Designing an antibody against a Thermoprotei nucleotidyltransferase domain

The target is a polymerase beta nucleotidyltransferase domain-containing protein from Thermoprotei, possibly just one domain of it.

Target sequence: MESIDILKGKKLFHVTEDLKRRVLETLRRRLRRERRILIAIVFGGFIDSSFTRDVDVAVYLRDPRDIIEDYGYVEDLGRRLSIEIGLPVDIVVLNHALDSILNRALVHGKPIVVKDWRLYYGLRMLAIEQKKLFHRLYFSKNK

Starting antibody Fv, numbered sequentially along each chain: VH: QVQLVQSGAEVKKPGASVKVSCKASGYNFRKYLVHWVRQAPGQGLEWIGKILPGHAFAHFNQKFEDRATLTVDRSTSTVYMELSSLRSEDTAVYYCAKGTFSGMDYWGQGTTVTVSS VL: DIQMTQSPSSLSASVGDRVTITCRTSGNIDKRLAWYQQKPGKAPKLLIYNANTLQDAVPSRFSGSGSGTDYTLTISSLQPEDFATYYCQHYDYRTDTFGGGTKVEIK

The predicted pose of the binder on its target:
């Protein structure tokens, strides 16, 4: 069904400082409570632009499972957050990411939940230095 | 505008394989599941499996695990479903559908696969 | 493995009737259920997701309800275009399962 992009993705939202503050505070509060989430990062247009269609969030999970299981977890979480926040919330899983999202999130994003700072800075350094190293981490987690 | 366009009808003999394509457009192809569902003549809907195109990772209905394969070509935004060791009871219309964990919101037009001796 | 029992398998109704279709599951699916409409020769169309949320552009005469193992699709006042086959579907992260379908026919 419903994809958050399909239902709400056509509306353009003006990202005022008040809106940004309220959304980030809600995301911090809600995502910190998630036992499975070690790191949460907001990235993309919500951080970088005066107008956006959604809020992009990247998370690193404590105990990653298969890709579809973890996709299901974050899709359900994103849908619930979208309702609370009033903007579409799209969540990606860093443990499984294979493309430029790792760079966009870890290098250019804003960390909002960090339960393990050594892990965060380690992941960020790897994203800056070697794209192929993220590919190896992805494959080892899928096994 | 979301669109899923499937390859044309196929006629196959028992024991052969069929590969049906599903080209997606109008949305972030890598982000959403693509499901495969079939419907034999006069019968209900039967779920075959699903794939997450960004990761090329798939789950299958246990009934089809040994015979079905889902693959993806990300450069053309296309998913392929291959069913091997075909039997007459595999005669059906095969659909692809875009979805999340909240249902299958956009469907392809269907591909008729006929298996006859 | 969740088993889906959809009832009735068919029903006859007149324009204006209230129509109720049920879907029972072998275990708690926590509202992870969708309803589809299918007309002959066409792909299914999503009506309801998450048990009770109406898909965009679907008429408000369609509604969904239920929890746990018992779910219902209701058409409050049947229209001529509503004569079709209806399917429930359970979804989760591993598998998806369709009910057997309910054919709604003109009386």
């Amino acid at each position: 069904m419903e994809s958050i992009d399909i239902l709400k993705g056509k509306k353009l939202f003006h990202v005022t400082e008040d809106l940004k503050r309220r959304v980030l505070e809600t995301l911090r509060r809600r995502l910190r409570r998630e036992r499975r989430i070690l790191i949460a990062i907001v990235f993309g247009g919500f951080i970088d632009s005066s107008f956006t269609r959604d809020v992009d969030v990247a998370v690193y999970l404590r105990d990653p499972r298969d890709i579809i299981e973890d996709y299901g977890y974050v899709e359900d979480l994103g849908r619930r957050l979208s309702i609370e926040i009033g903007l579409p919330v799209d969540i990606v899983v860093l443990n499984h990411a294979l493309d430029s999202i790792l760079n966009r999130a870890l290098v250019h994003g804003k960390p909002i939940v960090v339960k393990d700072w050594r892990l965060y800075y380690g992941l960020r350094m790897l994203a800056i230095e070697q794209k192929k190293l993220f590919h190896r981490l992805y494959f080892s987690k899928n096994k | 505008q979301v669109q899923l366009v499937q390859s044309g009808a196929e006629v196959k003999k028992p024991g052969a394989s069929v590969k049906v394509s599903c080209k997606a457009s109008g949305y972030n192809f890598r982000k959403y599941l693509v499901h495969w569902v079939r419907q034999a003549p006069g019968q209900g809907l039967e779920w075959i499996g699903k794939i997450l195109p960004g990761h090329a990772f798939a789950h299958f209905n246990q009934k089809f695990e040994d015979r079905a394969t889902l693959t993806v070509d990300r450069s053309t935004s296309t998913v392929y479903m291959e069913l091997s060791s075909l039997r007459s009871e595999d005669t059906a219309v095969y659909y692809c559908a875009k979805g999340t964990f909240s249902g299958m919101d956009y469907w392809g037009q269907g591909t008729t696969v006929t298996v006859s001796s | 493995d969740i088993q889906m029992t959809q009832s009735p398998s068919s029903l006859s109704a007149s324009v204006g009737d209230r129509v109720t279709i049920t879907c029972r599951t072998s275990g708690n699916i926590d509202k992870r259920l969708a309803w589809y409409q299918q007309k002959p020769g066409k792909a299914p169309k999503l009506l309801i997701y998450n048990a009770n949320t109406l898909q965009d552009a679907v008429p408000s005469r369609f509604s969904g309800s239920g929890s746990g193992t018992d779910y219902t699709l209701t058409i409050s006042s049947l229209q001529p275009e509503d004569f079709a086959t209806y399917y429930c579907q359970h979804y989760d992260y591993r598998t998806d399962t369709f009910g057997g379908g309910t054919k709604v026919e003109i009386k």

The structures and binding effects here are a prediction model's educated guesses, and none has been measured.

1. Q: What does VH F101V do in CDR-H3? A: It gives what is expected to be a stronger binder. VH Phe101 lies across target Ile68, Tyr71, Gly72 and Glu75. Valine keeps only Tyr71 and Gly72, while neighboring VH Thr100 picks up Glu75. A compact side chain may let the loop settle better against this helix. The variant becomes the parent sequence.

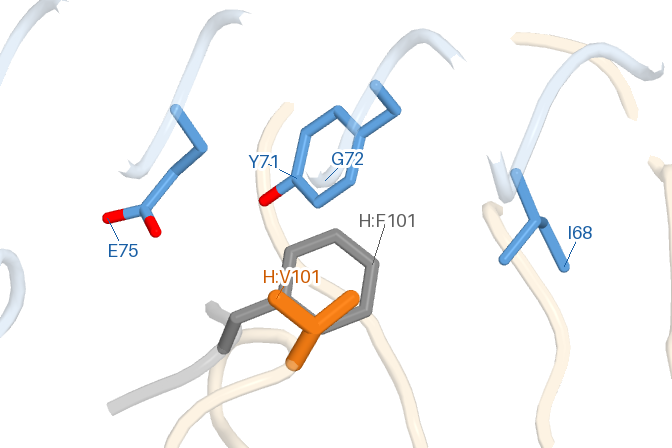
VH F101V beside target Ile68, Tyr71, Gly72 and Glu75, with the old side chain gray, the new one orange and target residues blue. Here and below, any dashes link polar atoms that lie close in one sampled model; the description keeps to bonds found in a majority of the models.

2. Q: How does VH A58M fare in CDR-H2? A: The variant is far less likely to bind, by the model. VH Ala58 only grazes target Ile68, and with methionine the antibody cannot be placed reliably. The longer side chain may disturb the loop, though there are no new contacts to check. Alanine stays.

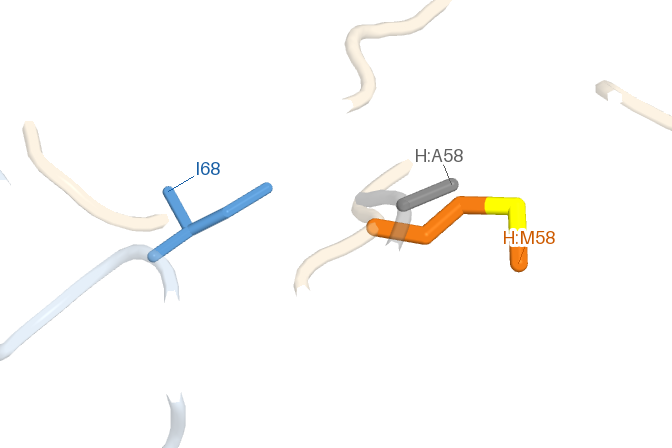
VH A58M near target Ile68, with the variant overlaid on the parent's pose.

3. Q: What about adding a hydroxyl in CDR-H2, with VH F57Y? A: Binding becomes more likely, by the model. Tyrosine preserves the phenylalanine's packing against target Asp66, Ile67 and Ile68 and adds a hydrogen bond to Asp66, a good match for a patch that mixes hydrophobic and acidic residues. As the pose shifts, VL Tyr93 trades target Gly72 for Asp66 and Ile68, while VH Asp105 leaves target Met1 and VL Arg94 stops packing against target Glu69. The mutation joins the parent sequence.

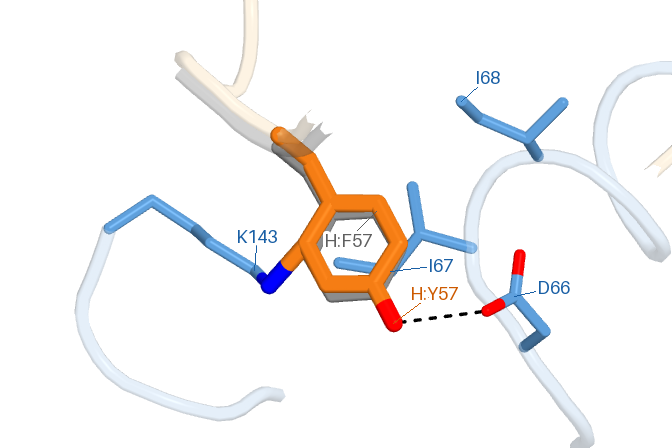
VH F57Y with target Asp66, Ile67, Ile68 and Lys143.

4. Q: What happens with VL Y93L in CDR-L3? A: A weaker binder is expected. VL Tyr93 spans target Asp66, Ile68 and Glu69, whereas leucine, in a shifted pose, meets Glu69 and Gly72. VL Arg94 gains salt bridges to target Asp66 and Glu69, but these apparently cannot replace the ring's broad contact. Tyrosine is retained.

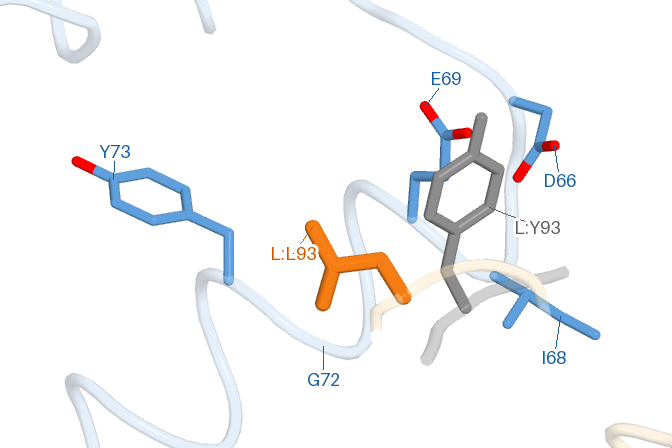
VL Y93L with target Asp66, Ile68, Glu69, Gly72 and Tyr73.

5. Q: How does a larger ring, VH Y57W, compare? A: It is expected to be a much weaker binder. Like tyrosine, tryptophan contacts target Asp66, Ile67 and Ile68 and hydrogen-bonds to Asp66, so its own contacts don't explain the drop. Its bulk may be what shifts the pose: VH Lys50 loses target Ile68, VH Leu52 gains it, and VH Thr100 and VL Tyr49 reach target Met1. The parent sequence stands.

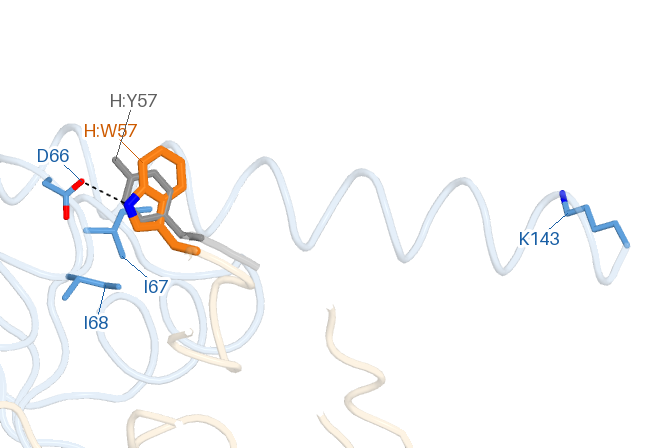
VH Y57W with target Asp66, Ile67, Ile68 and Lys143.

6. Q: And a smaller ring in CDR-L3, VL Y93H? A: This variant is less likely to bind, by the model. Histidine keeps target Glu69 but gives up the tyrosine's contacts with Asp66 and Ile68. In the shifted pose, VL Arg94 pairs with target Asp66 and VH Tyr57 loses its hydrogen bond there. Aromatic character alone seems insufficient, and the mutation is dropped.

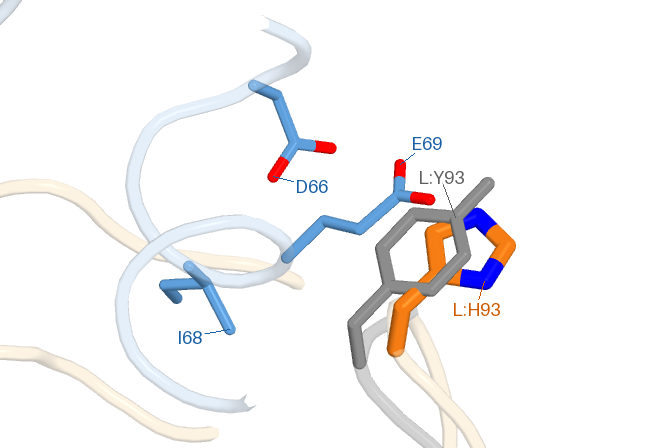
VL Y93H with target Asp66, Ile68 and Glu69.

7. Q: What comes of VH K50N in CDR-H2? A: Binding is far less likely, by the model. VH Lys50 rests against target Ile68, plausibly through the hydrocarbon part of its side chain. Asparagine is shorter and uncharged, and no dependable pose emerges, so either lost reach or lost charge could be responsible. Lysine remains.

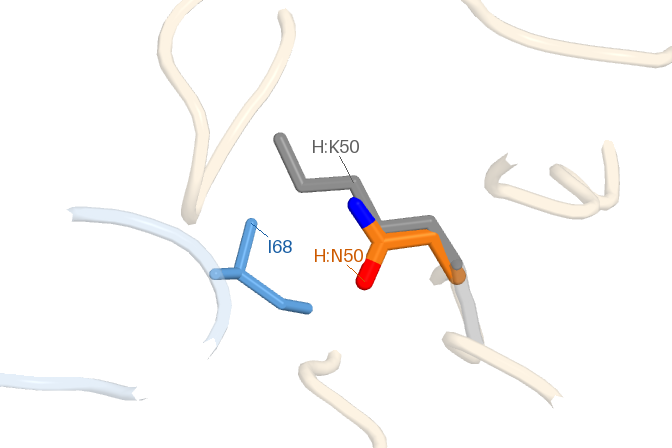
VH K50N near target Ile68, with the variant overlaid on the parent's pose.

8. Q: What does a positive charge do in CDR-H2, with VH H55K? A: The expected result is a much weaker binder. VH His55 sits against target Ile67 and His96 and hydrogen-bonds to the His96 backbone. With lysine, the antibody docks differently, and the new side chain lies along target Tyr71 with salt bridges to Glu75 and Asp90. The histidine probably anchors the original pose in a way these charge pairs cannot, and it stays.

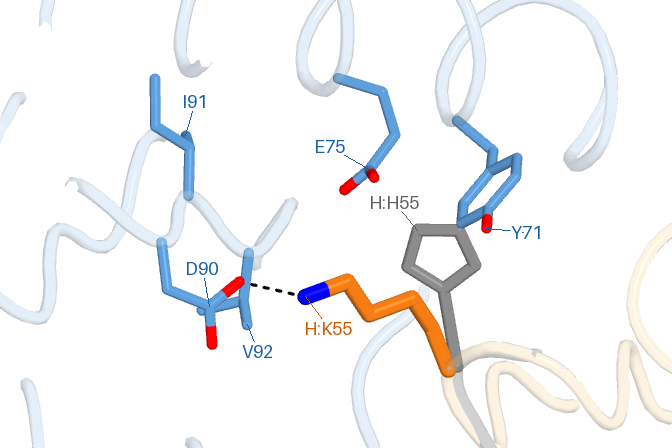
VH H55K with target Tyr71, Glu75, Asp90, Ile91 and Val92, the parent antibody overlaid on the new pose.

9. Q: How does VL Y93R fare beside the target's acidic residues? A: It is less likely to bind, by the model. The pose shifts, and arginine leaves the tyrosine's site on target Asp66, Ile68 and Glu69 for Gly72, Tyr73 and a salt bridge with Asp76. VL Arg94 pairs with target Asp66 and Glu69, while VH Tyr57 loses its hydrogen bond. Leucine, histidine and arginine all forfeit the contacts with target Asp66 and Ile68, suggesting why tyrosine keeps its place.

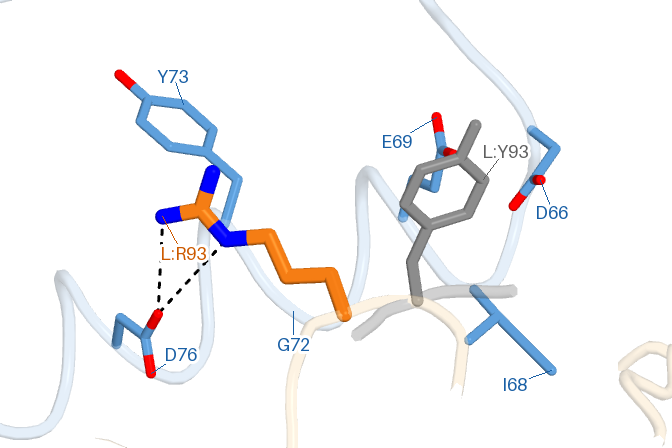
VL Y93R with target Asp66, Ile68, Glu69, Gly72, Tyr73 and Asp76.

10. Q: What is the effect of VH Y32I in CDR-H1? A: The antibody is expected to be a weaker binder. Both side chains merely brush target Tyr71, so the effect is probably indirect. The pose moves, VH Tyr57 loses its hydrogen bond to target Asp66, and VL Tyr93 slides from target Asp66 and Ile68 to Gly72. VL Arg94 gains a salt bridge to target Glu69, apparently without making up the loss. The parent sequence is unchanged.

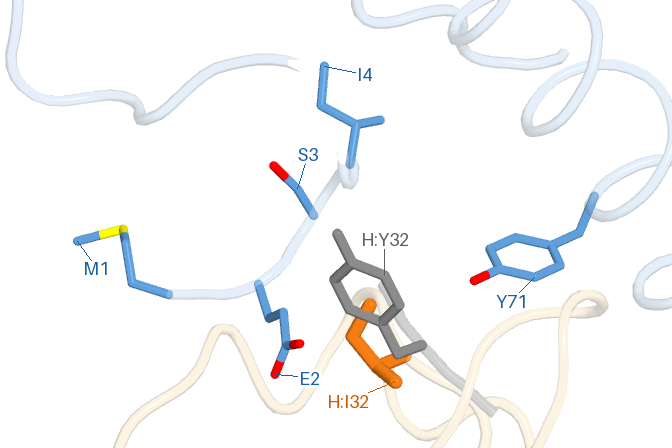
VH Y32I with target Met1, Glu2, Ser3, Ile4 and Tyr71.

11. Q: What about a hydrophobic ring in CDR-H2, VH K50F? A: The model finds binding far less likely. Phenylalanine might seem a natural replacement for the lysine against target Ile68, yet no trustworthy pose results. Since asparagine fares similarly, the position may need lysine's flexible length, its charge, or both. Lysine is kept.

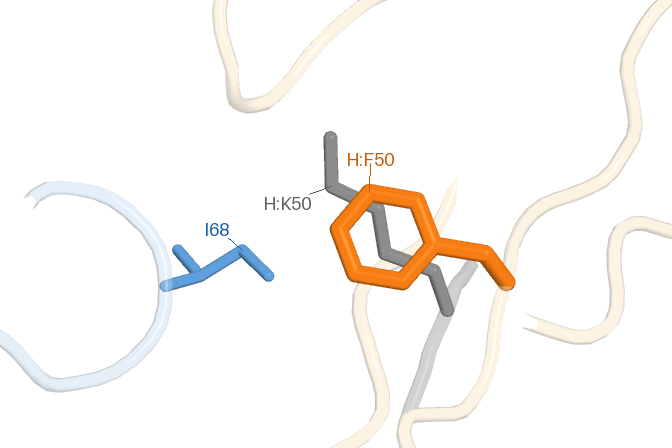
VH K50F near target Ile68.

12. Q: What follows from removing a CDR-H3 side chain, with VH T100G? A: A weaker binder is the prediction. VH Thr100 presses against target Glu75, whereas glycine only skims Tyr71 and Glu75. In the shifted pose, VH Val101 reaches target Glu75 and Asp76, with a backbone hydrogen bond to Glu75, but VL Tyr93 loses target Asp66. Glycine may leave the loop too loose, and threonine stays.

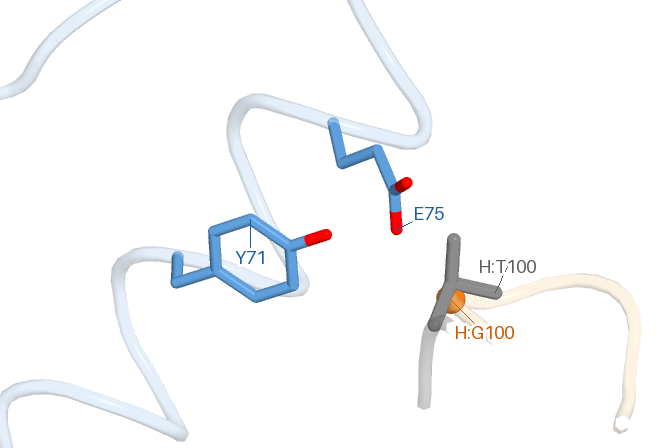
VH T100G with target Tyr71 and Glu75.

13. Q: What does VL R32K do in CDR-L1? A: It makes the antibody more likely to bind, by the model. Both residues are positively charged, and neither holds a lasting contact with the target. The pose shifts and VH Val101 lets go of target Gly72, but the contacts don't explain the gain. The mutation is carried into the parent sequence.

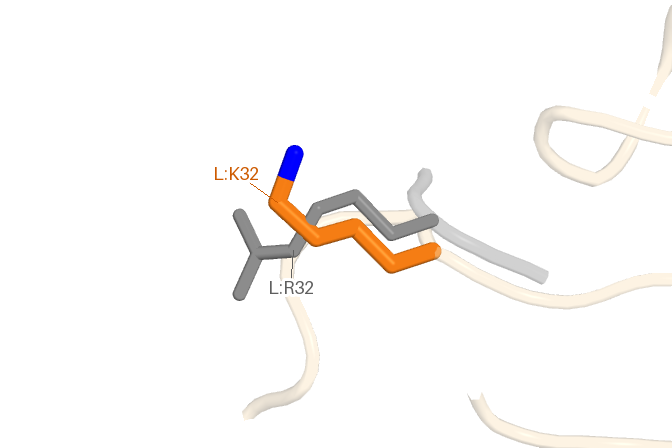
VL R32K, with no target residue close enough to show.

14. Q: How does shortening a CDR-H2 side chain with VH L52V turn out? A: It is expected to give a weaker binder. VH Leu52 leans on target Tyr71, while valine touches Ile68 instead. Both are hydrophobic, so leucine's extra reach to the aromatic ring probably matters. Leucine remains.

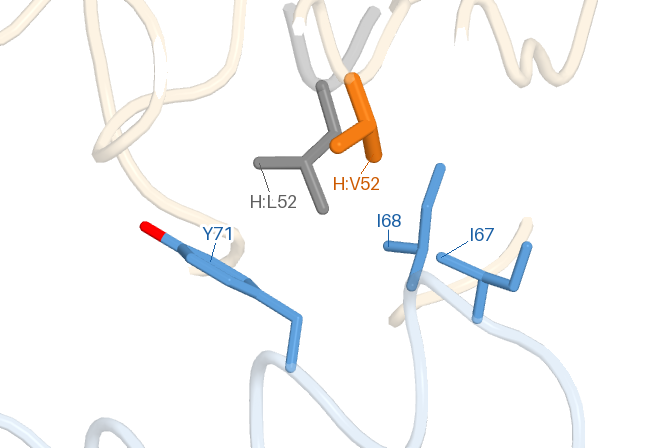
VH L52V with target Ile67, Ile68 and Tyr71.

15. Q: What about adding an acid to CDR-H2, with VH G54E? A: The variant is about as likely to bind as the parent sequence, by the model. VH Gly54 grazes target Leu98, and glutamate grazes Leu98 and Ile101. This edge seems to have room, but these hydrophobic residues offer a carboxylate no partner. Glycine stays.

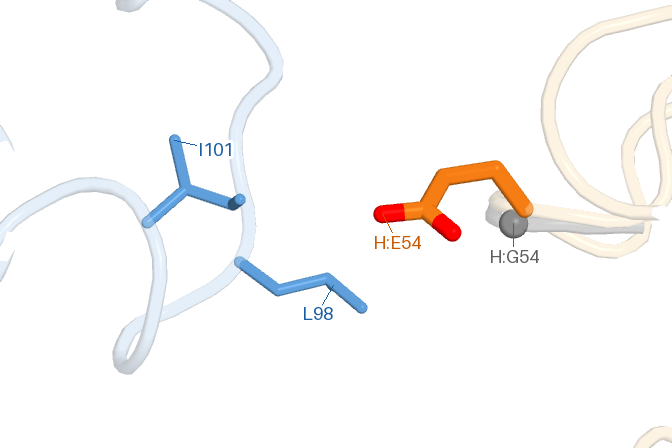
VH G54E with target Leu98 and Ile101.

16. Q: What happens when VL D96E lengthens an acid in CDR-L3? A: A much weaker binder is expected. Neither residue consistently touches the target. VH Val101 regains target Gly72, while VL Tyr93 loses target Ile68. Aspartate may help shape the loop, though the contacts alone don't account for so large a drop. The mutation is discarded.

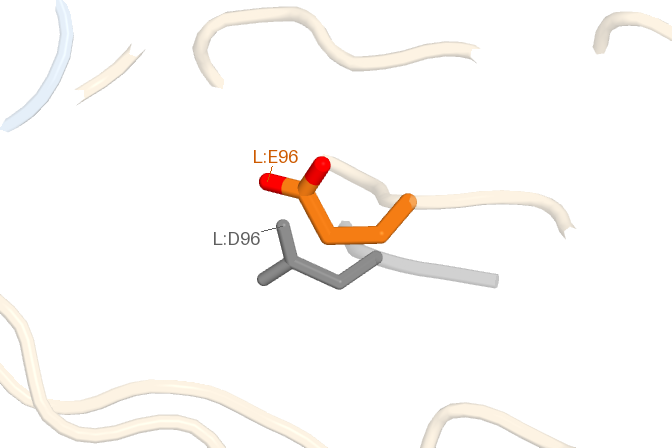
VL D96E, with no target residue close enough to show.

The best design carries VH F101V, VH F57Y and VL R32K. It has a confidently predicted interface and is expected to be a much stronger binder than the starting antibody.

Final sequence: VH: QVQLVQSGAEVKKPGASVKVSCKASGYNFRKYLVHWVRQAPGQGLEWIGKILPGHAYAHFNQKFEDRATLTVDRSTSTVYMELSSLRSEDTAVYYCAKGTVSGMDYWGQGTTVTVSS VL: DIQMTQSPSSLSASVGDRVTITCRTSGNIDKKLAWYQQKPGKAPKLLIYNANTLQDAVPSRFSGSGSGTDYTLTISSLQPEDFATYYCQHYDYRTDTFGGGTKVEIK

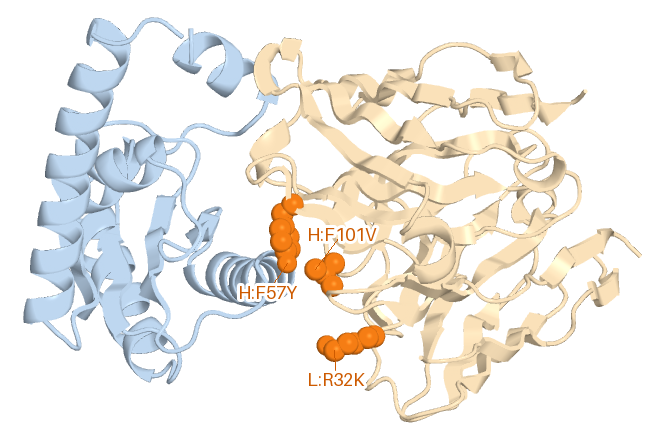
The final complex, with the target pale blue, the antibody pale orange and the side chains that differ from the start as orange spheres.

So what does this target want? The predictions favor close packing around its helical Ile68 and Tyr71, with polar contacts at the edges. Target Ile68 is surrounded by VH Leu33, Lys50, Tyr57 and His59 and by VL Tyr93. Target Tyr71 meets the aliphatic VH Leu33, Leu52 and Val101, with leucine's reach preferred at VH 52 and a compact side chain at VH 101. Target Asp66 takes hydrogen bonds from VH Tyr57 and His59, and tyrosine is the best residue tried at both VH 57 and VL 93. VH His55 holds the backbone of target His96, VH Thr100 rests on target Glu75, and VH Lys31 forms a salt bridge with target Asp90.

The predictions disfavor extra bulk at VH 57 and 58, replacing VH Lys50 or His55, and trading established packing for new salt bridges. They also call for care with residues that have little or no target contact, favoring tyrosine at VH 32, lysine at VL 32 and aspartate at VL 96.